The target is Autophagy-related protein 27 (ATG27) from Vanderwaltozyma polyspora.

Target sequence: LKCANNRVLRKYHIDKHSAKKSVARDTPPSKTTEKWYVNPCEEHPADDIYDGCDKSDDICGIVMVDLPVFNKDPFVIKRIEATDMASFTATEESNALVLRYTGISWGQNMVAANIRYFCDKNSNEDEITSSIWANNDISIIIKGPSGCKK

Starting antibody Fv, numbered sequentially along each chain: VH: QVQLVQSGAEVKKPGSSVKVSCKASGYTFTDYWMNWVRQAPGQGLEWIGIIWPGDSDTRYNAKFQGRVTITVDKSTTTAYMELSSLRSEDTAVYFCARLEFSGWTEAFDIWGQGTTVTVSS VL: DIQMTQSPSSLSASVGDRVTITCKASQSIRSYLNWYQQKPGKAPKFLIYKASSLQSGVPDRFSGSGSGTDFTLTISSLQPEDFATYFCQQYYSYPYTFGQGTKLEIK

Here is the predicted structure of the unmutated complex.
Amino acid sequence: LKCANNRVLRKYHIDKHSAKKSVARDTPPSKTTEKWYVNPCEEHPADDIYDGCDKSDDICGIVMVDLPVFNKDPFVIKRIEATDMASFTATEESNALVLRYTGISWGQNMVAANIRYFCDKNSNEDEITSSIWANNDISIIIKGPSGCKK
Amino acid sequence: QVQLVQSGAEVKKPGSSVKVSCKASGYTFTDYWMNWVRQAPGQGLEWIGIIWPGDSDTRYNAKFQGRVTITVDKSTTTAYMELSSLRSEDTAVYFCARLEFSGWTEAFDIWGQGTTVTVSS
Amino acid sequence: DIQMTQSPSSLSASVGDRVTITCKASQSIRSYLNWYQQKPGKAPKFLIYKASSLQSGVPDRFSGSGSGTDFTLTISSLQPEDFATYFCQQYYSYPYTFGQGTKLEIK
Repeated sequence: LKCANNRVLRKYHIDKHSAKKSVARDTPPSKTTEKWYVNPCEEHPADDIYDGCDKSDDICGIVMVDLPVFNKDPFVIKRIEATDMASFTATEESNALVLRYTGISWGQNMVAANIRYFCDKNSNEDEITSSIWANNDISIIIKGPSGCKK
Repeated sequence: QVQLVQSGAEVKKPGSSVKVSCKASGYTFTDYWMNWVRQAPGQGLEWIGIIWPGDSDTRYNAKFQGRVTITVDKSTTTAYMELSSLRSEDTAVYFCARLEFSGWTEAFDIWGQGTTVTVSS
Repeated sequence: DIQMTQSPSSLSASVGDRVTITCKASQSIRSYLNWYQQKPGKAPKFLIYKASSLQSGVPDRFSGSGSGTDFTLTISSLQPEDFATYFCQQYYSYPYTFGQGTKLEIK
């Protein structure tokens, strides 16, 4: 009941939604694909999640590199999974609901994730509109109903 | 000091109602969920329902839906649980319990002393 | 509703013994499990949250483990004050449900 009883999250429609996005970049001689899955309330897992993600993940991020010029198979260079083992807080900023995860393990490193939800009353689905790395922190922006107060 | 103090024992006839009170002190009443849990003699614990005192958002165990009402009075920092259409199997100790919610913690950290409700003909 | 089943229903042990109590959920609750201690005539006392995290002030002889459906509470060296009934409780979904209890008795 992580979201239903949380002092901040209980005010939002966040418990009914998950979001996915695959972003490809063409950076010759390579291609890079980032695949993101965000489901912080665990009640609405996507039916078709990416290989290497688990339906119980709050956040899953997979970064793959493809080197077709060198005739190599695609390979994963980064995998991020935030589960109930990570620290979690929810706060409100001016126009956004903010979820912060810390203590996400990636190899020997610790990663933080900031998920910022903005309200879009005209949409029935959450959309990941941005995913930006800064050092070992990932910032994800989501627009949709989850950012809207009840 | 954080404390939940409940009303005294009650003896009731089948078909009647009981209303148990739970006076909270030592903390901000509207910042924590309040719950009701019961324990029949020699038995385990059974969750009845939960209320957010700030706006009276209330959820019930379906087993009790239709005959339980949980309310609060913010001015006296008191929670109430009323159970109607009493039966002999409702004989139990009734507890109020505060829900601690911090990070991943979600647990009943402070309990009232319990109120014995006996339903007999 | 998620059923919580404890084993054993009761056990006898001596001061200094290591004791293990198990709790099984009827479906996966991930790690959303608490443990409580209750002495006769008293309200339950909160011990462990999230399957394995000790509440402040709980002696470190208490430990919890497990995830999914199978969970254990371990007391590494029993003390006289540990003789009580122990309950697990899931908080994965409403209604909150408790195990039936395990009574830990002297000898």

All structures and binding effects described here are computed predictions, not measurements.

Round 1 combines heavy-chain D31->Y with light-chain K50->R, and the result is just as poor a predicted binder as the starting design. The substitutions put an aromatic ring in place of an acid in CDR-H1 and exchange one basic side chain for another in CDR-L2. Neither antibody can be placed reliably on the target, so there are no contacts to compare. The starting design remains the parent, the best design so far and the basis for the next round.

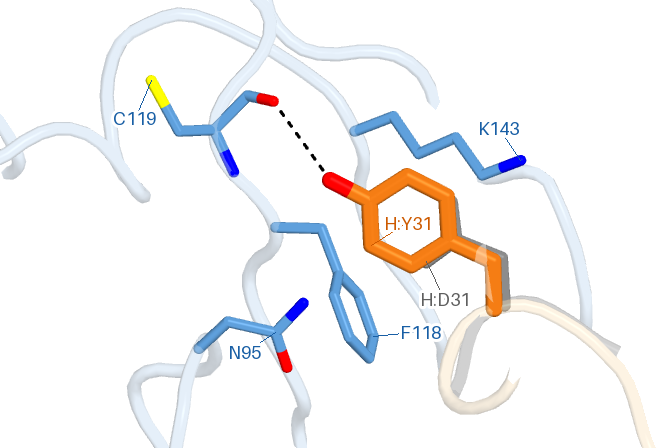
Heavy-chain D31->Y with target N95, F118, C119 and K143, the old binder laid onto the new pose, shows the old side chain in gray, the new one in orange and target residues in blue. Dashes in these pictures mark polar contacts in a single prediction; the text counts only contacts that most of the models share.

Round 2 tries heavy-chain D31->Q and E106->I with light-chain S31->Y, and predicted binding stays equally poor. Removing two negative charges and adding hydrophobic surface still yields no well-defined complex, so the substitutions are dropped.

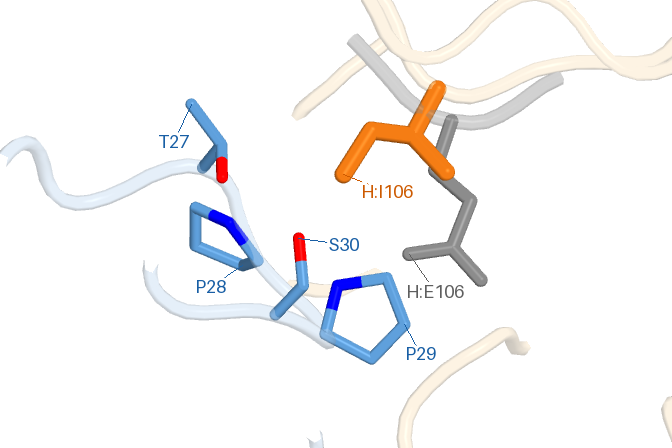
Heavy-chain E106->I is shown with target T27, P28, P29 and S30, the old binder laid onto the new pose.

In round 3, heavy-chain S102->E with light-chain R30->K and S31->R is predicted to boost binding greatly. The antibody now takes up a definite position. In CDR-L1, light-chain K30 lies against target E42 and forms a salt bridge with it, while light-chain R31 rests on target D84 and M85. Basic side chains plausibly suit these acid-bearing target loops. Heavy-chain E102, in CDR-H3, makes no lasting contact, so any contribution from it may be indirect. No single substitution can take the credit, and all three pass into the new parent.

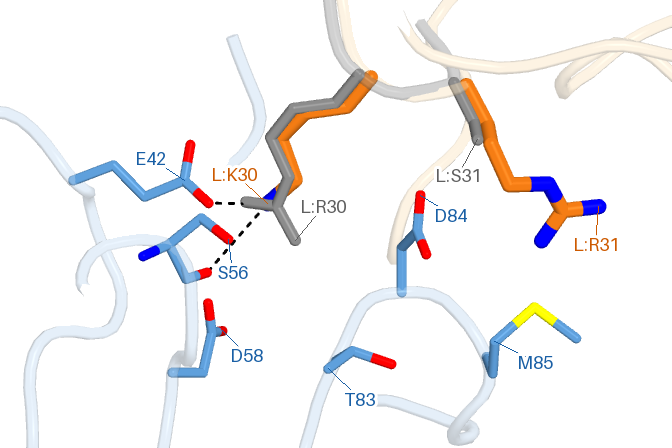
Light-chain R30->K and S31->R are shown with target E42, S56, D58, T83, D84 and M85.

Round 4 introduces heavy-chain I50->Q and G54->Y in CDR-H2, and the design scores far below the parent. Neither original residue touches the target consistently, yet the variant no longer settles into a reliable binding position. A bulky ring replacing glycine might strain the loop, but the contacts do not show the cause. The pair is discarded.

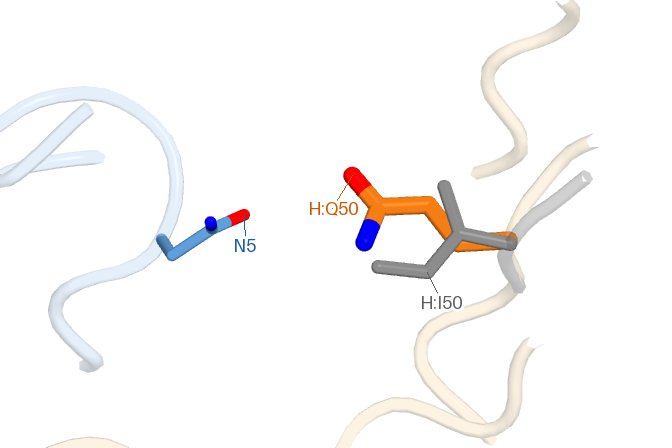
Heavy-chain I50->Q is shown with target N5.

Round 5 makes the single reversion light-chain K30->R, which leaves predicted binding about the same. Arginine keeps the salt bridge to target E42, with less close packing, and adds a hydrogen bond to the backbone of target S56. Nearby, light-chain Y32 gains a hydrogen bond to target E42, while light-chain R31 loses contact with target M85. Either basic residue appears to serve here, which suggests that lysine alone does not account for the gain in round 3. The parent keeps its lysine.

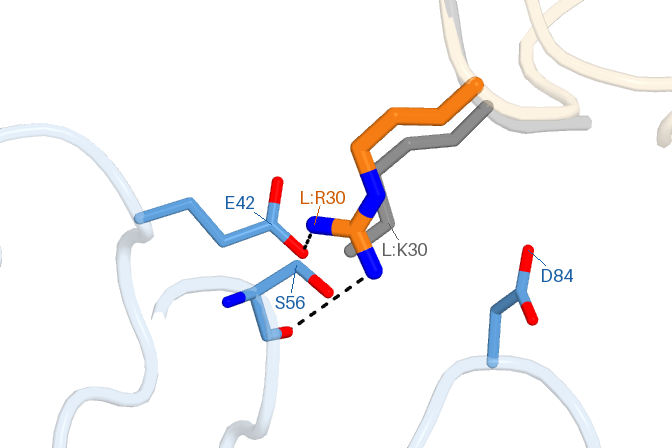
Light-chain K30->R is shown with target E42, S56 and D84.

Light-chain Y91->L, the sole substitution in round 6, is predicted to impair binding severely. In the parent, this CDR-L3 residue forms a backbone-to-backbone hydrogen bond with target L1; with leucine, the modelled complex becomes unreliable. Leucine has the same backbone atoms, so the tyrosine ring may be what holds the loop in shape for that bond. A side chain can matter even when the contact runs through the backbone, and the tyrosine stays.

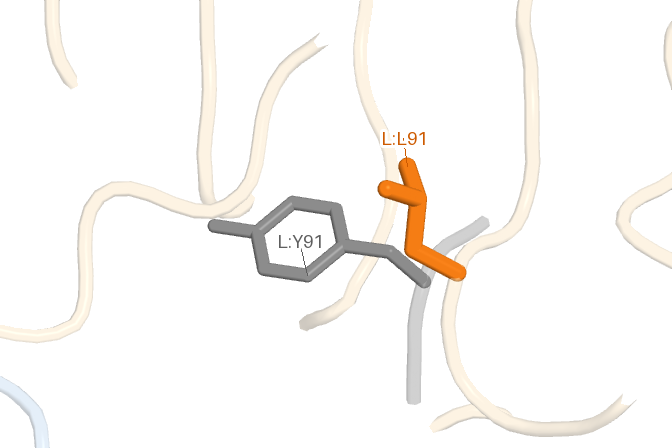
Light-chain Y91->L is shown, with no target residue near enough to draw.

Round 7 pairs light-chain K30->R with light-chain Q55->E and scores roughly level with the parent. The arginine again bridges to target E42 and bonds to the backbone of target S56, and light-chain Y32 again gains its hydrogen bond to target E42. Light-chain position 55, in CDR-L2, has no persistent contact as either an amide or an acid, which may explain why the added charge matters little. Neither substitution is kept.

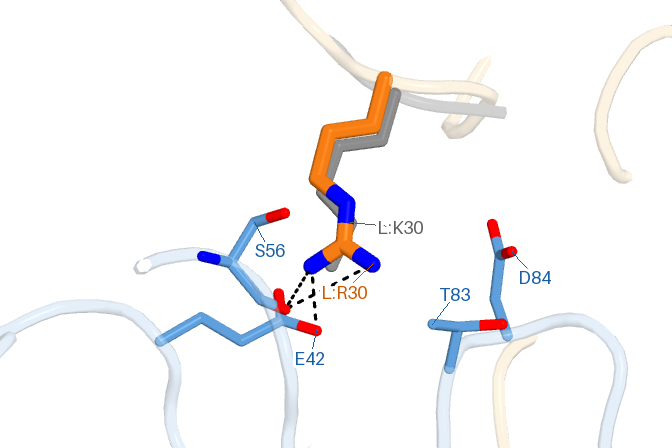
Light-chain K30->R is shown with target E42, S56, T83 and D84.

With heavy-chain I50->Q and F101->V, the round 8 design is a better predicted binder than the parent. Heavy-chain Q50 just grazes target N5, where isoleucine has no regular contact. In CDR-H3, heavy-chain F101 spans target N5, N6 and R7, whereas the smaller valine meets only N5. Packing is also lost between heavy-chain W104 and target D58, and between light-chain K30 and target E42, although their salt bridge survives.

These mostly reduced contacts do not explain the gain. The result does show that heavy-chain Q50 can be tolerated, which casts suspicion on heavy-chain G54->Y in round 4. Both round 8 substitutions are carried forward.

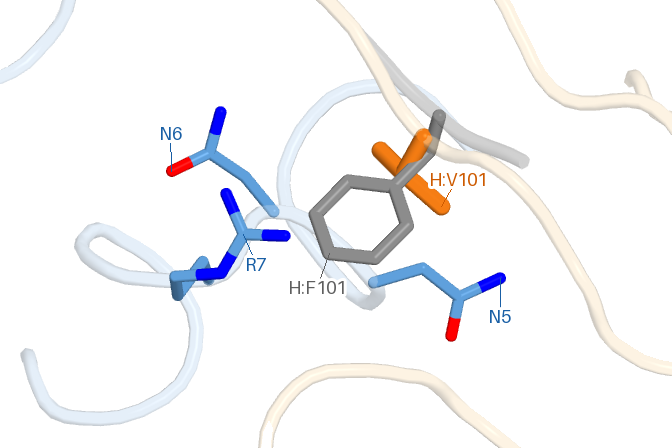
Heavy-chain F101->V is shown with target N5, N6 and R7.

Round 9 tests heavy-chain W104->L with light-chain Y32->R, a combination predicted to diminish binding. The CDR-H3 tryptophan lies against target K2, D84 and F88, and leucine loses F88. The light-chain arginine forms a salt bridge with target E42, where tyrosine only brushes target L1, K2 and D84.

Elsewhere, hydrogen bonds appear from heavy-chain V101 to target R7 and from heavy-chain E106 to target L1, and light-chain K30 meets target D84. However, light-chain K50 loses its bond to the backbone of target D84, and light-chain Y96 comes away from target L1. The new polar contacts may not make up for the lost aromatic packing, though the two substitutions cannot be judged separately. The parent stands.

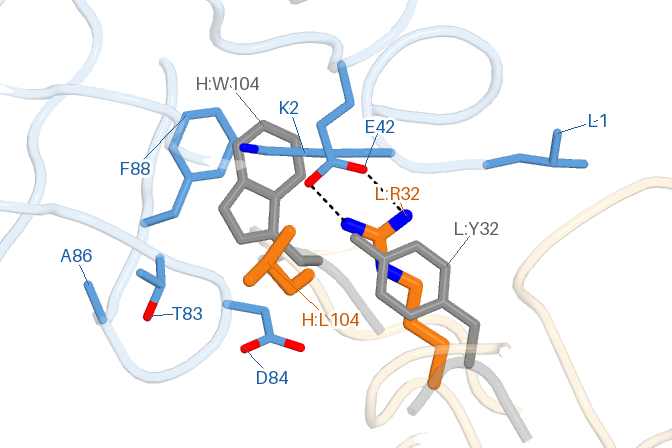
Heavy-chain W104->L and light-chain Y32->R are shown with target L1, K2, E42, T83, D84, A86 and F88.

In round 10, heavy-chain V101->I joins light-chain K30->R and Q55->E, with little net effect on predicted binding. Isoleucine reaches target N6 as well as N5 and makes a backbone hydrogen bond to target R7. Light-chain R30 keeps the salt bridge, lies against target E42 and S56, and bonds to the latter's backbone, while light-chain E55 stays out of the interface. Heavy-chain Y32 and W104 and light-chain R31 also gain contacts. A busier interface need not score higher, and the parent is unchanged.

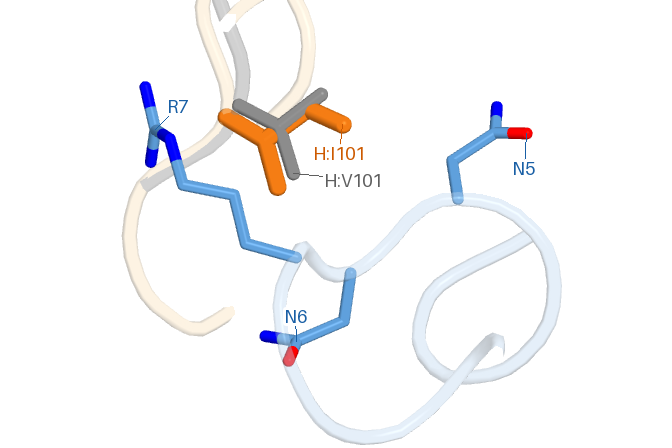
Heavy-chain V101->I is shown with target N5, N6 and R7.

Round 11 makes heavy-chain V101->F and A107->G, giving what is probably a poorer predicted binder. The restored ring touches target K2, N5 and N6, heavy-chain D31 gains a salt bridge to target R7, and heavy-chain W104 regains target D58. Against this, heavy-chain E106 no longer rests on target N5. Heavy-chain position 107 has no stable contact in either form. The ring may crowd its neighbours, or glycine may loosen CDR-H3, but neither idea is tested alone. Both substitutions are set aside.

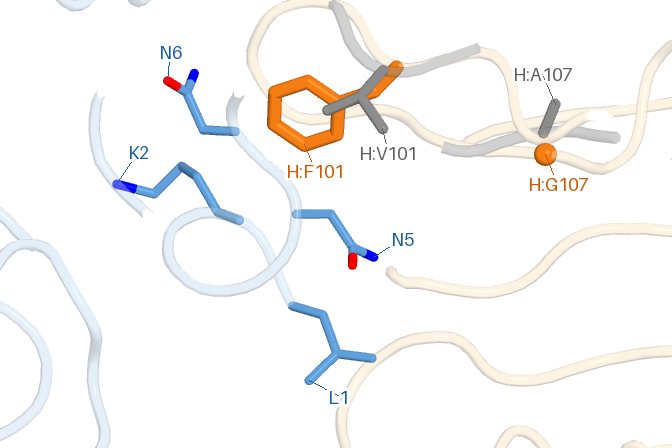
Heavy-chain V101->F and A107->G are shown with target L1, K2, N5 and N6.

Round 12 brings heavy-chain W104->F together with light-chain R31->S and scores slightly above the parent. Phenylalanine retains the tryptophan's contacts with target K2, D84 and F88 and adds target D58, T83, A86 and Y101. A compact aromatic ring may fit this hollow more snugly than either the larger tryptophan or the non-aromatic leucine. Light-chain S31 gives up the arginine's contact with target M85 and only skims target D84.

Meanwhile, heavy-chain Q50 gains a hydrogen bond to target N5, and light-chain K30 settles against target E42 and bonds to the backbone of target S56. Heavy-chain D31 loses a backbone hydrogen bond to target R7. The small gain belongs to the pair, and both enter the parent.

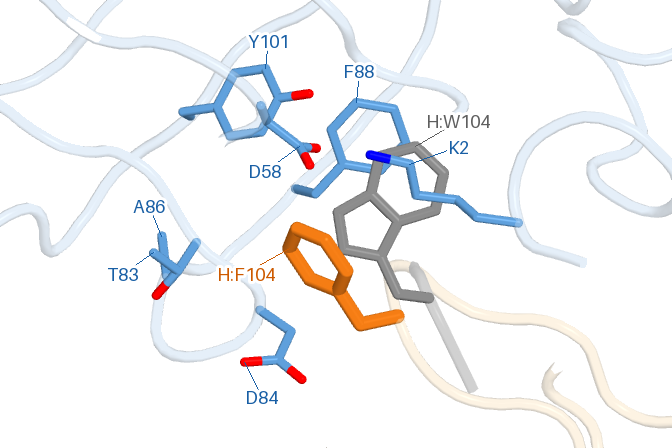
Heavy-chain W104->F is shown with target K2, D58, T83, D84, A86, F88 and Y101.

Heavy-chain D55->E and E106->W, in round 13, are predicted to diminish binding sharply. In the parent, heavy-chain D55 in CDR-H2 forms a salt bridge with target R10, and heavy-chain E106 in CDR-H3 sits against target L1 and N5, hydrogen bonding to N5. The variant has no dependable placement on the target. Tryptophan may be too bulky and cannot accept hydrogen bonds as glutamate does, while the longer acid could misalign the salt bridge. Neither is retained.

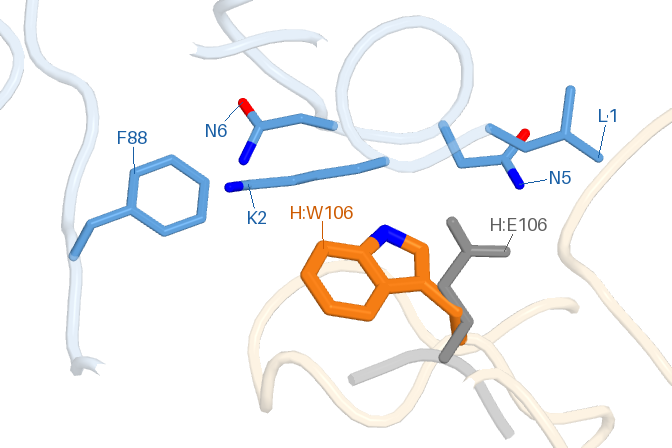
Heavy-chain E106->W is shown with target L1, K2, N5, N6 and F88.

Round 14 tries heavy-chain I110->Y, and predicted binding hardly moves. Neither side chain engages the target from this position at the base of CDR-H3. Elsewhere, heavy-chain D31 regains its bond to target R7 and light-chain K30 leans on target S56. Heavy-chain R59 loses both a hydrogen bond to target A4 and a like-charge approach to target R10, and light-chain K50 loses its packing against target D84. These shifts seem to balance out, and the parent is kept.

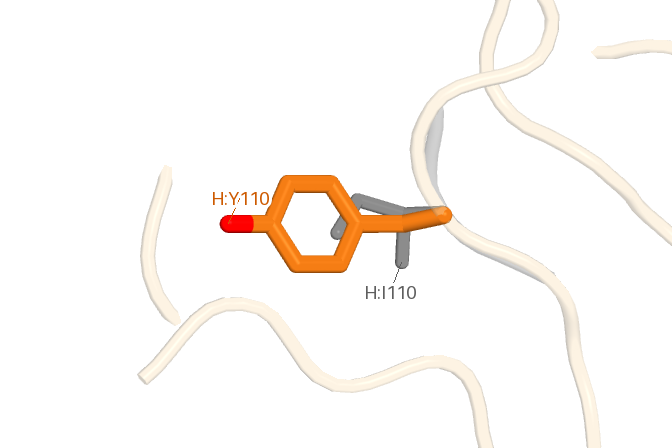
Heavy-chain I110->Y is shown, with no target residue near enough to draw.

The best design overall comes from round 12. It carries heavy-chain I50->Q, F101->V, S102->E and W104->F with light-chain R30->K, while light-chain position 31 is back to its original serine. It is a far better predicted binder than the starting design, although its interface is modelled with only moderate confidence.

Final sequence: VH: QVQLVQSGAEVKKPGSSVKVSCKASGYTFTDYWMNWVRQAPGQGLEWIGQIWPGDSDTRYNAKFQGRVTITVDKSTTTAYMELSSLRSEDTAVYFCARLEVEGFTEAFDIWGQGTTVTVSS VL: DIQMTQSPSSLSASVGDRVTITCKASQSIKSYLNWYQQKPGKAPKFLIYKASSLQSGVPDRFSGSGSGTDFTLTISSLQPEDFATYFCQQYYSYPYTFGQGTKLEIK

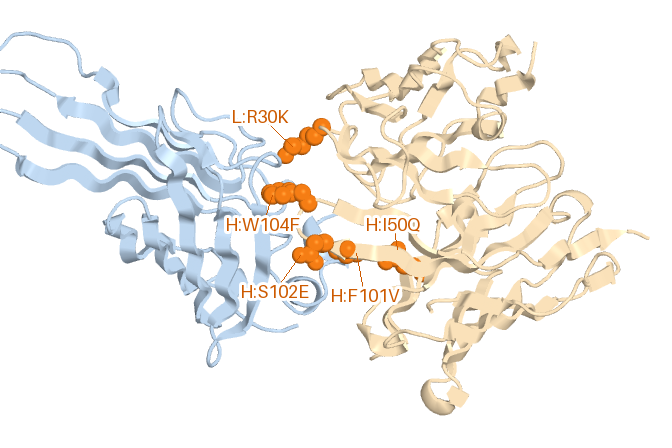
The whole final complex is shown with the target in pale blue, the binder in pale orange and the side chains that differ from the start as orange spheres.

The predictions favor a binder that surrounds the target's N-terminal residues with aromatic rings and hydrogen-bonding groups. Light-chain Y91 and Y92 pair with target L1 through their backbones, while light-chain Y94 and Y96 flank that leucine and bond to target N5. Heavy-chain W33, Q50 and E106 also bond to target N5, beside an aliphatic valine or isoleucine at heavy-chain position 101.

Around this core, they favor a compact aromatic ring at heavy-chain position 104, facing target F88 and Y101, and complementary charges on either side. Lysine or arginine at light-chain position 30 meets target E42, and light-chain K50 and Y32 meet target D84. The acidic heavy-chain D55 and D57 pair with target R10, against which heavy-chain W52 also rests.

The clearest thing to avoid is leucine in place of light-chain Y91. Evidence from paired substitutions also argues against bulky rings at heavy-chain positions 54 and 106, and against removing the rings at heavy-chain position 104 and light-chain position 32 together. Extra contacts alone are no assurance of better predicted binding.